Side-chain requirements of a minibinder against proteasome subunit p27

The target is the probable 26S proteasome regulatory subunit p27 from Debaryomycetaceae, and the binder is a 65-residue miniprotein.

Target sequence: MTTDFDGFAGVMRTLNLDPDKFPSYSGDFNALNYRQLAAVKSDIETQLSALFDMLTNNFAADMSTPLVTEDGFPRNDIDVVSIRLVRVRIVMLKNDLKAVLELLEEKLQQQFSGPTQSAPAPVAAPVPVEQLVPFAVVTEMADESPAKKAGLQLHDKIVYFDDINAANHNRLQAIAGHLRSRQDQEVQVLVLREGEKVRLQLVPSDNWSGNGLLGCRLVPL

Starting binder: SLLKYALDYIVIAENIKEFEKIYKKGLKELIENGASEKELEYFSFIFKEFYKFLKYIEERNSKYF

The target site includes an N-terminal segment (Asp4 to Phe8), a loop around Pro74, a helix running from Val80 to Asn95, and a region formed by Arg171 to Leu179 and the C-terminal strand. All structures and effects are computed rather than measured, each effect coming from a comparison of predicted interfaces. The starting binder has no reliable predicted placement on the target.

1. Asn61Ser/Tyr64Phe scores about level with the starting design. The substitutions shorten a polar side chain in the binder's third helix and remove a hydroxyl from its terminal strand. Placement remains uncertain, so there are no contacts to interpret, and neither is kept.

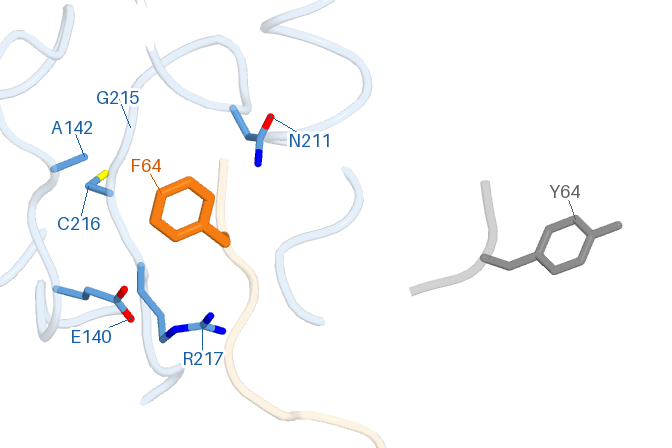
Tyr64Phe near target Asn211 and Gly215 to Arg217, with the old binder overlaid on the new pose (old side chain gray, new orange, target residues blue). Each close-up shows one of several predicted models, with close polar atoms joined by dashes; the discussion ignores those that don't recur across predictions.

2. Phe45Lys scores above the starting design and is carried forward. The binder now has a defined placement, in which Lys45, on the third helix, only grazes target Phe5. So light a contact hardly explains the gain; replacing a hydrophobic ring with a charge may instead discourage competing arrangements.

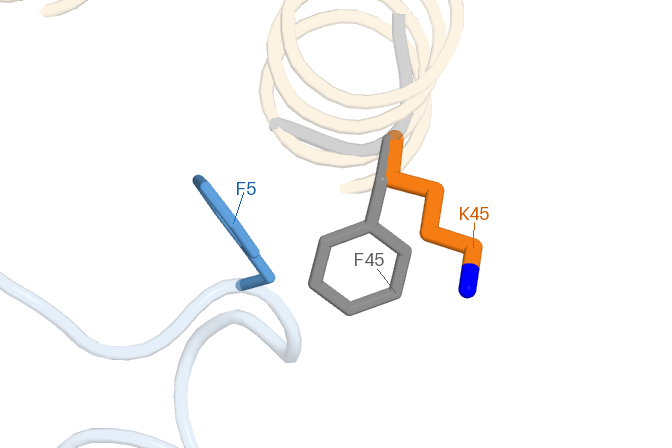
Phe45Lys beside target Phe5, with the old binder overlaid on the new pose.

3. Ile12Leu/Glu49Asp/Phe53Trp scores above the best design so far, and all three substitutions are kept. In the first helix, Leu12 retains target Pro74 and exchanges Val68 for Leu67, Val80 and Arg84. In the third, Asp49 leaves target Leu85 to lie against Phe5 and Asp6, hydrogen bonding to the backbone of Asp6 and Gly7. Trp53 keeps target Val88, Val91 and Met92 and adds Phe5, which binder Lys52 also engages. Anchoring the target's N-terminal segment plausibly helps, although this design cannot apportion the credit.

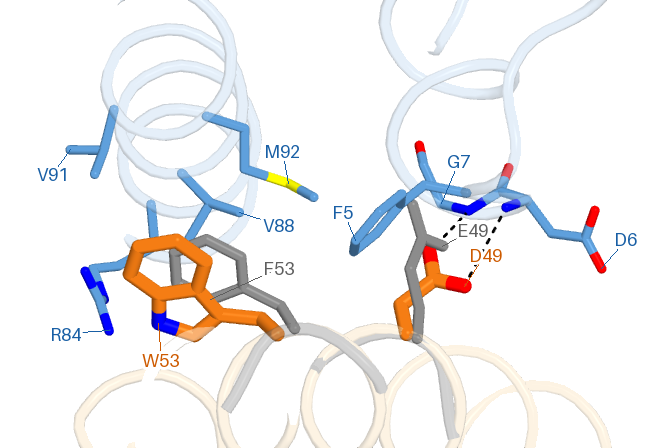
Glu49Asp and Phe53Trp among target Phe5 to Gly7, Arg84, Val88, Val91 and Met92, with the old binder overlaid on the new pose.

4. Asp8Glu/Glu58Lys/Lys63Arg scores below the best design so far and is discarded. Previously, binder Asp8 rested on target Pro74 and Val80, Glu58 on Val219, and Lys63 on Leu172 and Gln173 while pairing with the Leu218 backbone. Placement becomes uncertain, and the larger side chains cannot be separated from the charge reversal as causes.

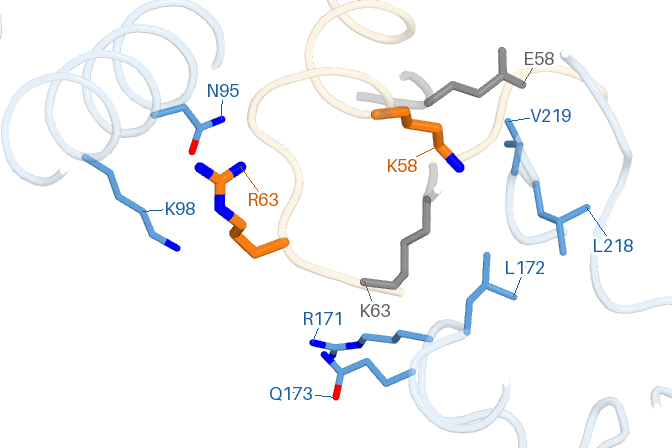
Lys63Arg and Glu58Lys overlaid on the earlier pose, near target Arg171 to Gln173, Leu218 and Val219.

5. With Asp8Asn, the binder scores above the best design so far, and the substitution stays. Asn8 keeps target Pro74 but loses Val80; elsewhere, binder Asp49 gains Leu85 and Lys63 loses Gln173. A neutral amide probably costs less than a carboxylate to shield from water beside this nonpolar patch.

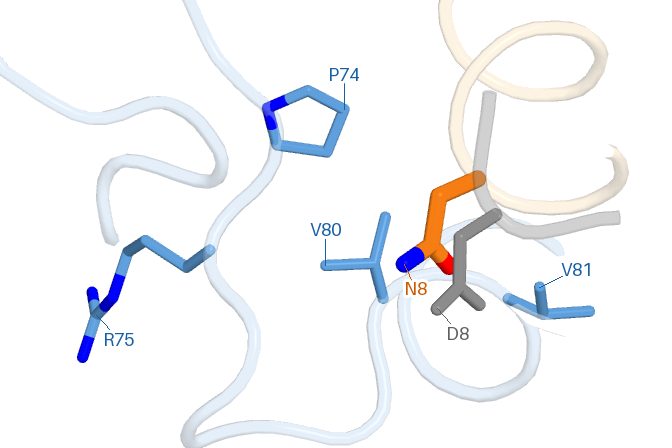
Asp8Asn near target Pro74, Arg75, Val80 and Val81.

6. Phe47Tyr scores above the best design so far and is adopted. Neither ring makes a persistent target contact from this third-helix position, and binder Asp49 loses its packing on target Leu85. The contacts therefore do not explain the gain.

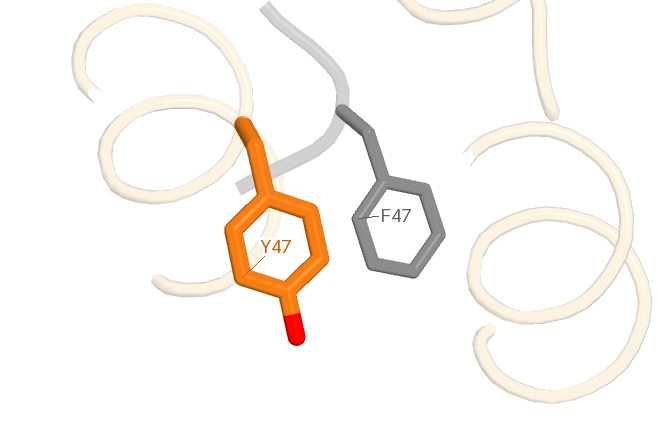
Phe47Tyr, with no target residue close enough to be drawn.

7. Asn8Tyr/Val11Trp/Trp53Leu scores far below the best design so far and is dropped. Before substitution, binder Asn8 meets target Pro74 and Val80, binder Val11 meets Val81 and Arg84, and Trp53 spans Phe5 and the target helix. Afterwards no dependable placement remains. Crowding at the first helix, lost coverage at position 53, or both could be responsible.

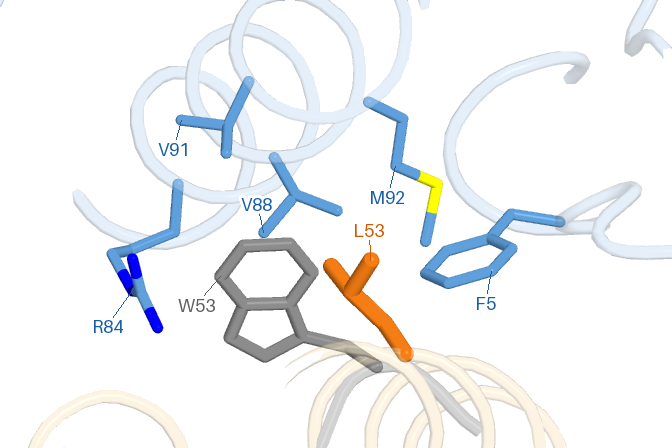
Trp53Leu overlaid on the earlier pose, among target Phe5, Arg84, Val88, Val91 and Met92.

8. Tyr56Met also scores far below the best design so far. From the third helix, Tyr56 lies against target Met92 and hydrogen bonds to Asn95, whereas the methionine variant cannot be placed reliably. The combination of a rigid ring and a polar tip appears important, and tyrosine stays.

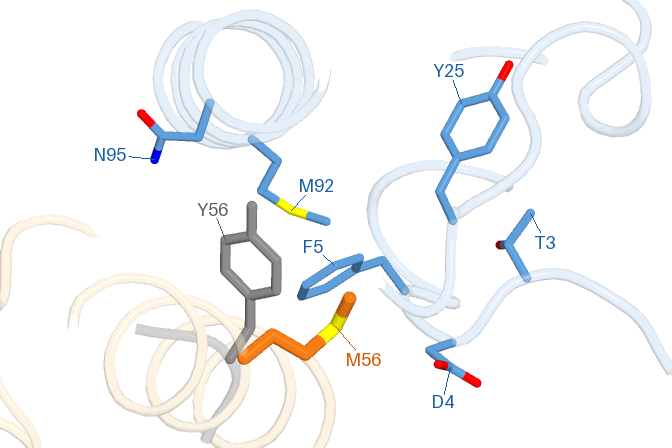
Tyr56Met near target Phe5, Met92 and Asn95.

9. Arg60Phe gives a design that scores far below the best so far. Both side chains touch target Asn95 from the end of the third helix, but binder Leu12 loses Arg84, Lys52 loses Phe5 and Lys63 loses Leu172. These scattered losses suggest that a rigid nonpolar ring at this polar spot shifts the whole binder. Arginine is retained.

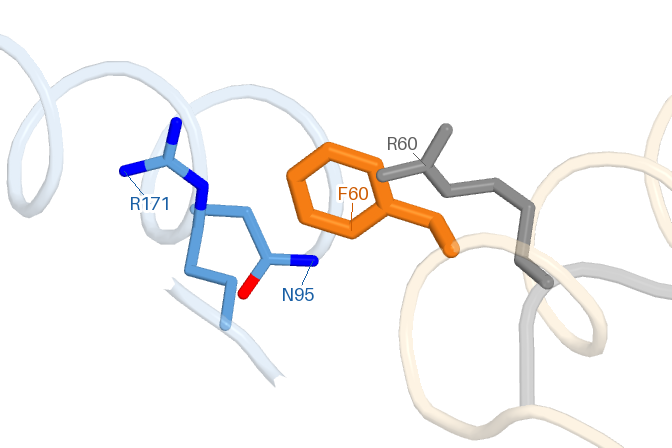
Arg60Phe beside target Asn95 and Arg171.

10. Val11Ile scores far below the best design so far and is not kept. Binder Val11 fits against target Val81 and Arg84, with its backbone hydrogen bonded to Arg84. One extra carbon leaves the placement uncertain, suggesting little spare room between these helices.

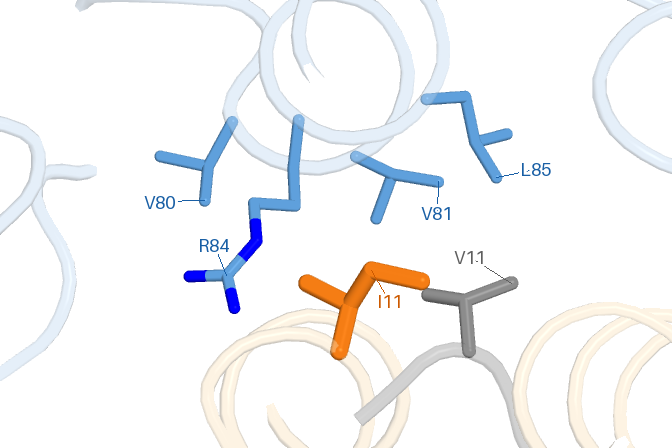
Val11Ile against target Val80, Val81, Arg84 and Leu85.

11. Tyr5Gln/Ser44Tyr scores above the best design so far, and both substitutions are carried forward. Neither position, in the first and third helices respectively, contacts the target consistently before or after. However, binder Ile46 now reaches target Val81, Lys48 forms a salt bridge with Asp6, and Asp49 adds a hydrogen bond to the Phe8 backbone. The pair may act indirectly by adjusting how the binder's helices sit.

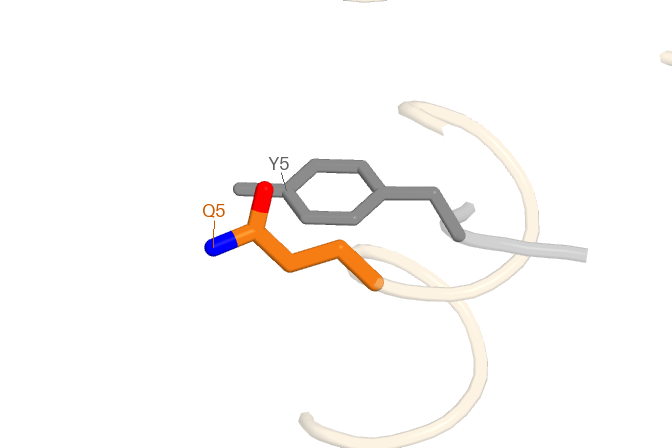
Tyr5Gln, with no target residue close enough to be drawn.

12. Asp49Glu scores below the best design so far, so aspartate remains. Glutamate preserves the packing on target Phe5 and Leu85 and the hydrogen bonds to the backbone of Asp6 to Phe8. Yet binder Lys45 loses Gly7, Ile46 loses Val81, and the Lys48 salt bridge disappears. The longer side chain probably holds the target's N-terminal segment at a less favorable distance.

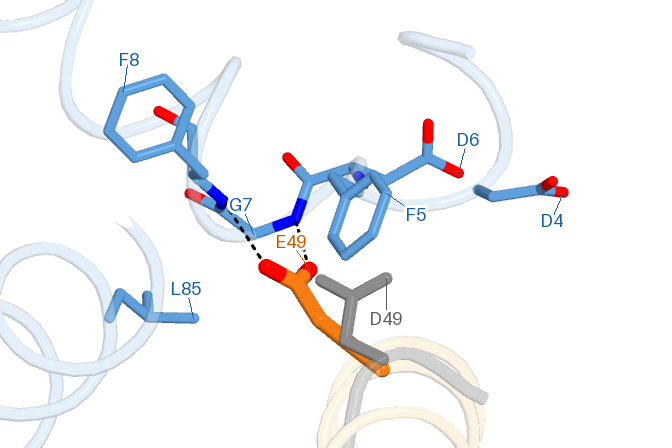
Asp49Glu beside target Asp4 to Phe8 and Leu85.

13. With Val11Ser, the binder scores below the best design so far. Ser11 keeps target Val81 and the backbone hydrogen bond to Arg84, but both it and Leu12 stop packing against that arginine. Binder Lys45 leaves target Asp6 and Gly7, joining Ile46 at Thr14. Serine seems to underfill a space that isoleucine overfills, and valine stays.

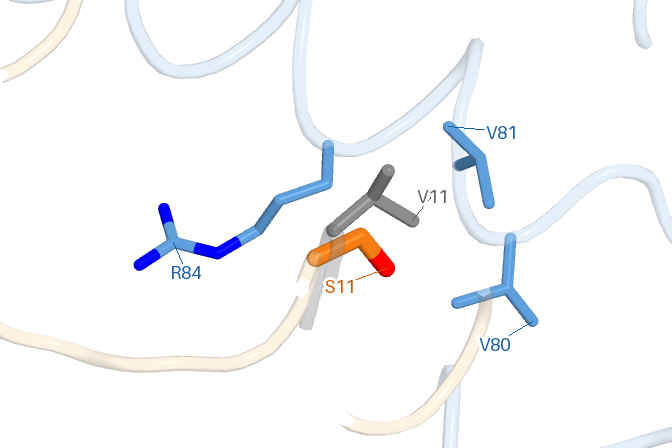
Val11Ser near target Val80, Val81 and Arg84.

14. Ile46Trp scores far below the best design so far and is set aside. Isoleucine touches only target Val81, while tryptophan also reaches Phe5, Gly7 and Leu85. Meanwhile, binder Asn8 loses Val80, Leu12 loses Arg84 and Lys45 loses Asp6. The bulky indole may act as a wedge, gaining contacts at its neighbors' expense.

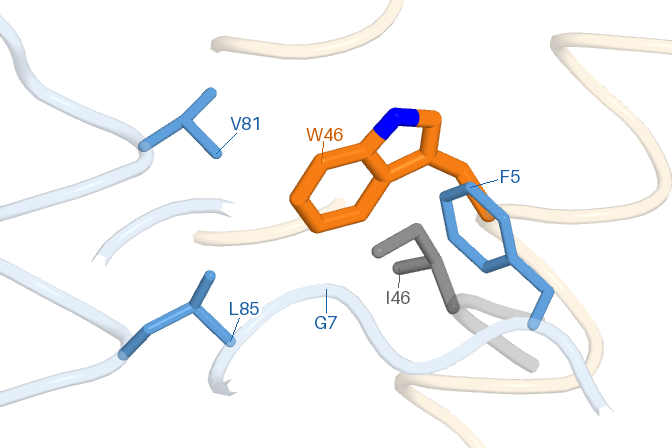
Ile46Trp among target Phe5, Gly7, Val81 and Leu85.

15. The reversion Trp53Phe scores far below the best design so far. Phenylalanine still covers target Val88, Val91 and Met92 but misses Phe5, and binder Tyr56 trades its hydrogen bond with Asn95 for bonds to Asp96 and the Met92 backbone. Tryptophan is kept, its larger ring apparently being needed to bridge the target's helix and N-terminal segment.

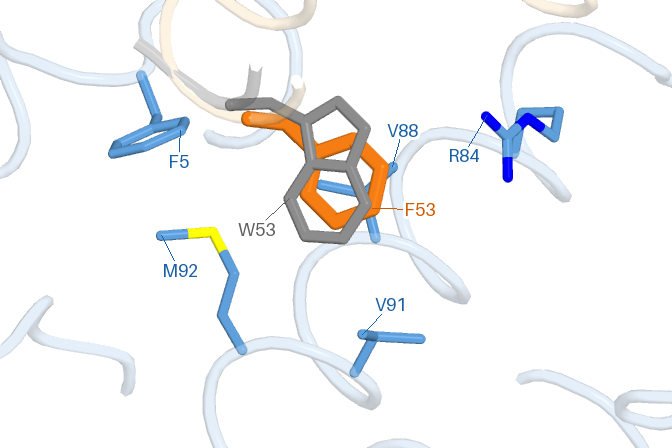
Trp53Phe among target Phe5, Arg84, Val88, Val91 and Met92.

16. Trp53Ile/Lys63Met scores far below the best design so far and is discarded. Ile53 loses tryptophan's partners, instead meeting target Gly7, Phe8 and Val11 and bonding to Asp6 through the backbone. Met63 keeps target Leu172 and the backbone pairing with Leu218, and adds Gln173. The rearrangement points to position 53, consistent with design 15, although Met63 is not tested alone.

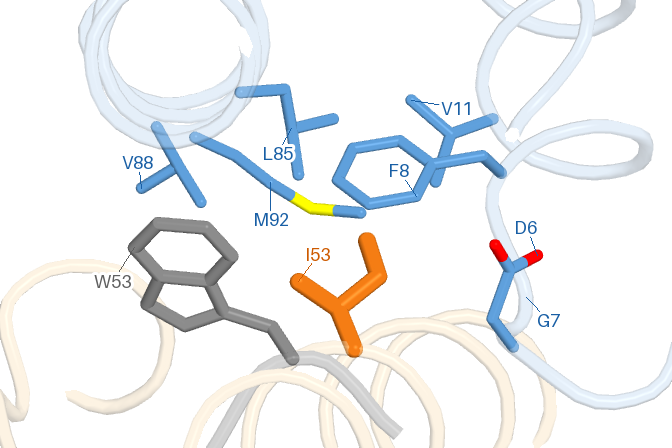
Trp53Ile near target Asp6 to Phe8, Val11, Leu85, Val88 and Met92.

The overall best is design 11, carrying Tyr5Gln/Asp8Asn/Ile12Leu/Ser44Tyr/Phe45Lys/Phe47Tyr/Glu49Asp/Phe53Trp. It scores far above the start, and its interface is predicted with confidence.

Final binder: SLLKQALNYIVLAENIKEFEKIYKKGLKELIENGASEKELEYFYKIYKDFYKWLKYIEERNSKYF

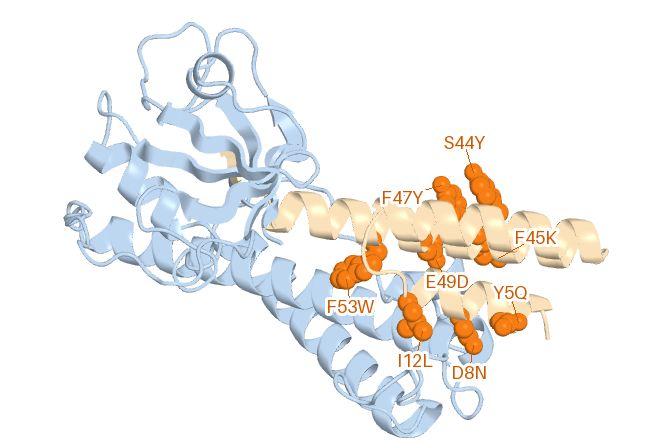
The final complex, with the target pale blue, the binder pale orange and side chains that differ from the start as orange spheres.

The predictions favor a binder that engages three regions. On its first helix, they favor neutral Asn8 beside target Pro74 and a compact, nonpolar Val11 against Val81 and Arg84, with Leu12 packed alongside. On its third helix, they favor Trp53 bridging target Phe5 and the Val88/Val91/Met92 patch, with Tyr56 and Arg60 meeting Asn95. Nearby, the short Asp49 bonds to the target's N-terminal backbone, supported by Lys45, Lys48 and Lys52. Finally, the binder's terminal strand pairs with the target's, placing Phe65 among target Leu172, Ile175, Leu179 and Leu218, although no substitution tests that ring. The predictions disfavor resizing binder position 11, adding bulk at 46, lengthening 49, shrinking 53, and putting nonpolar replacements at 56 or 60.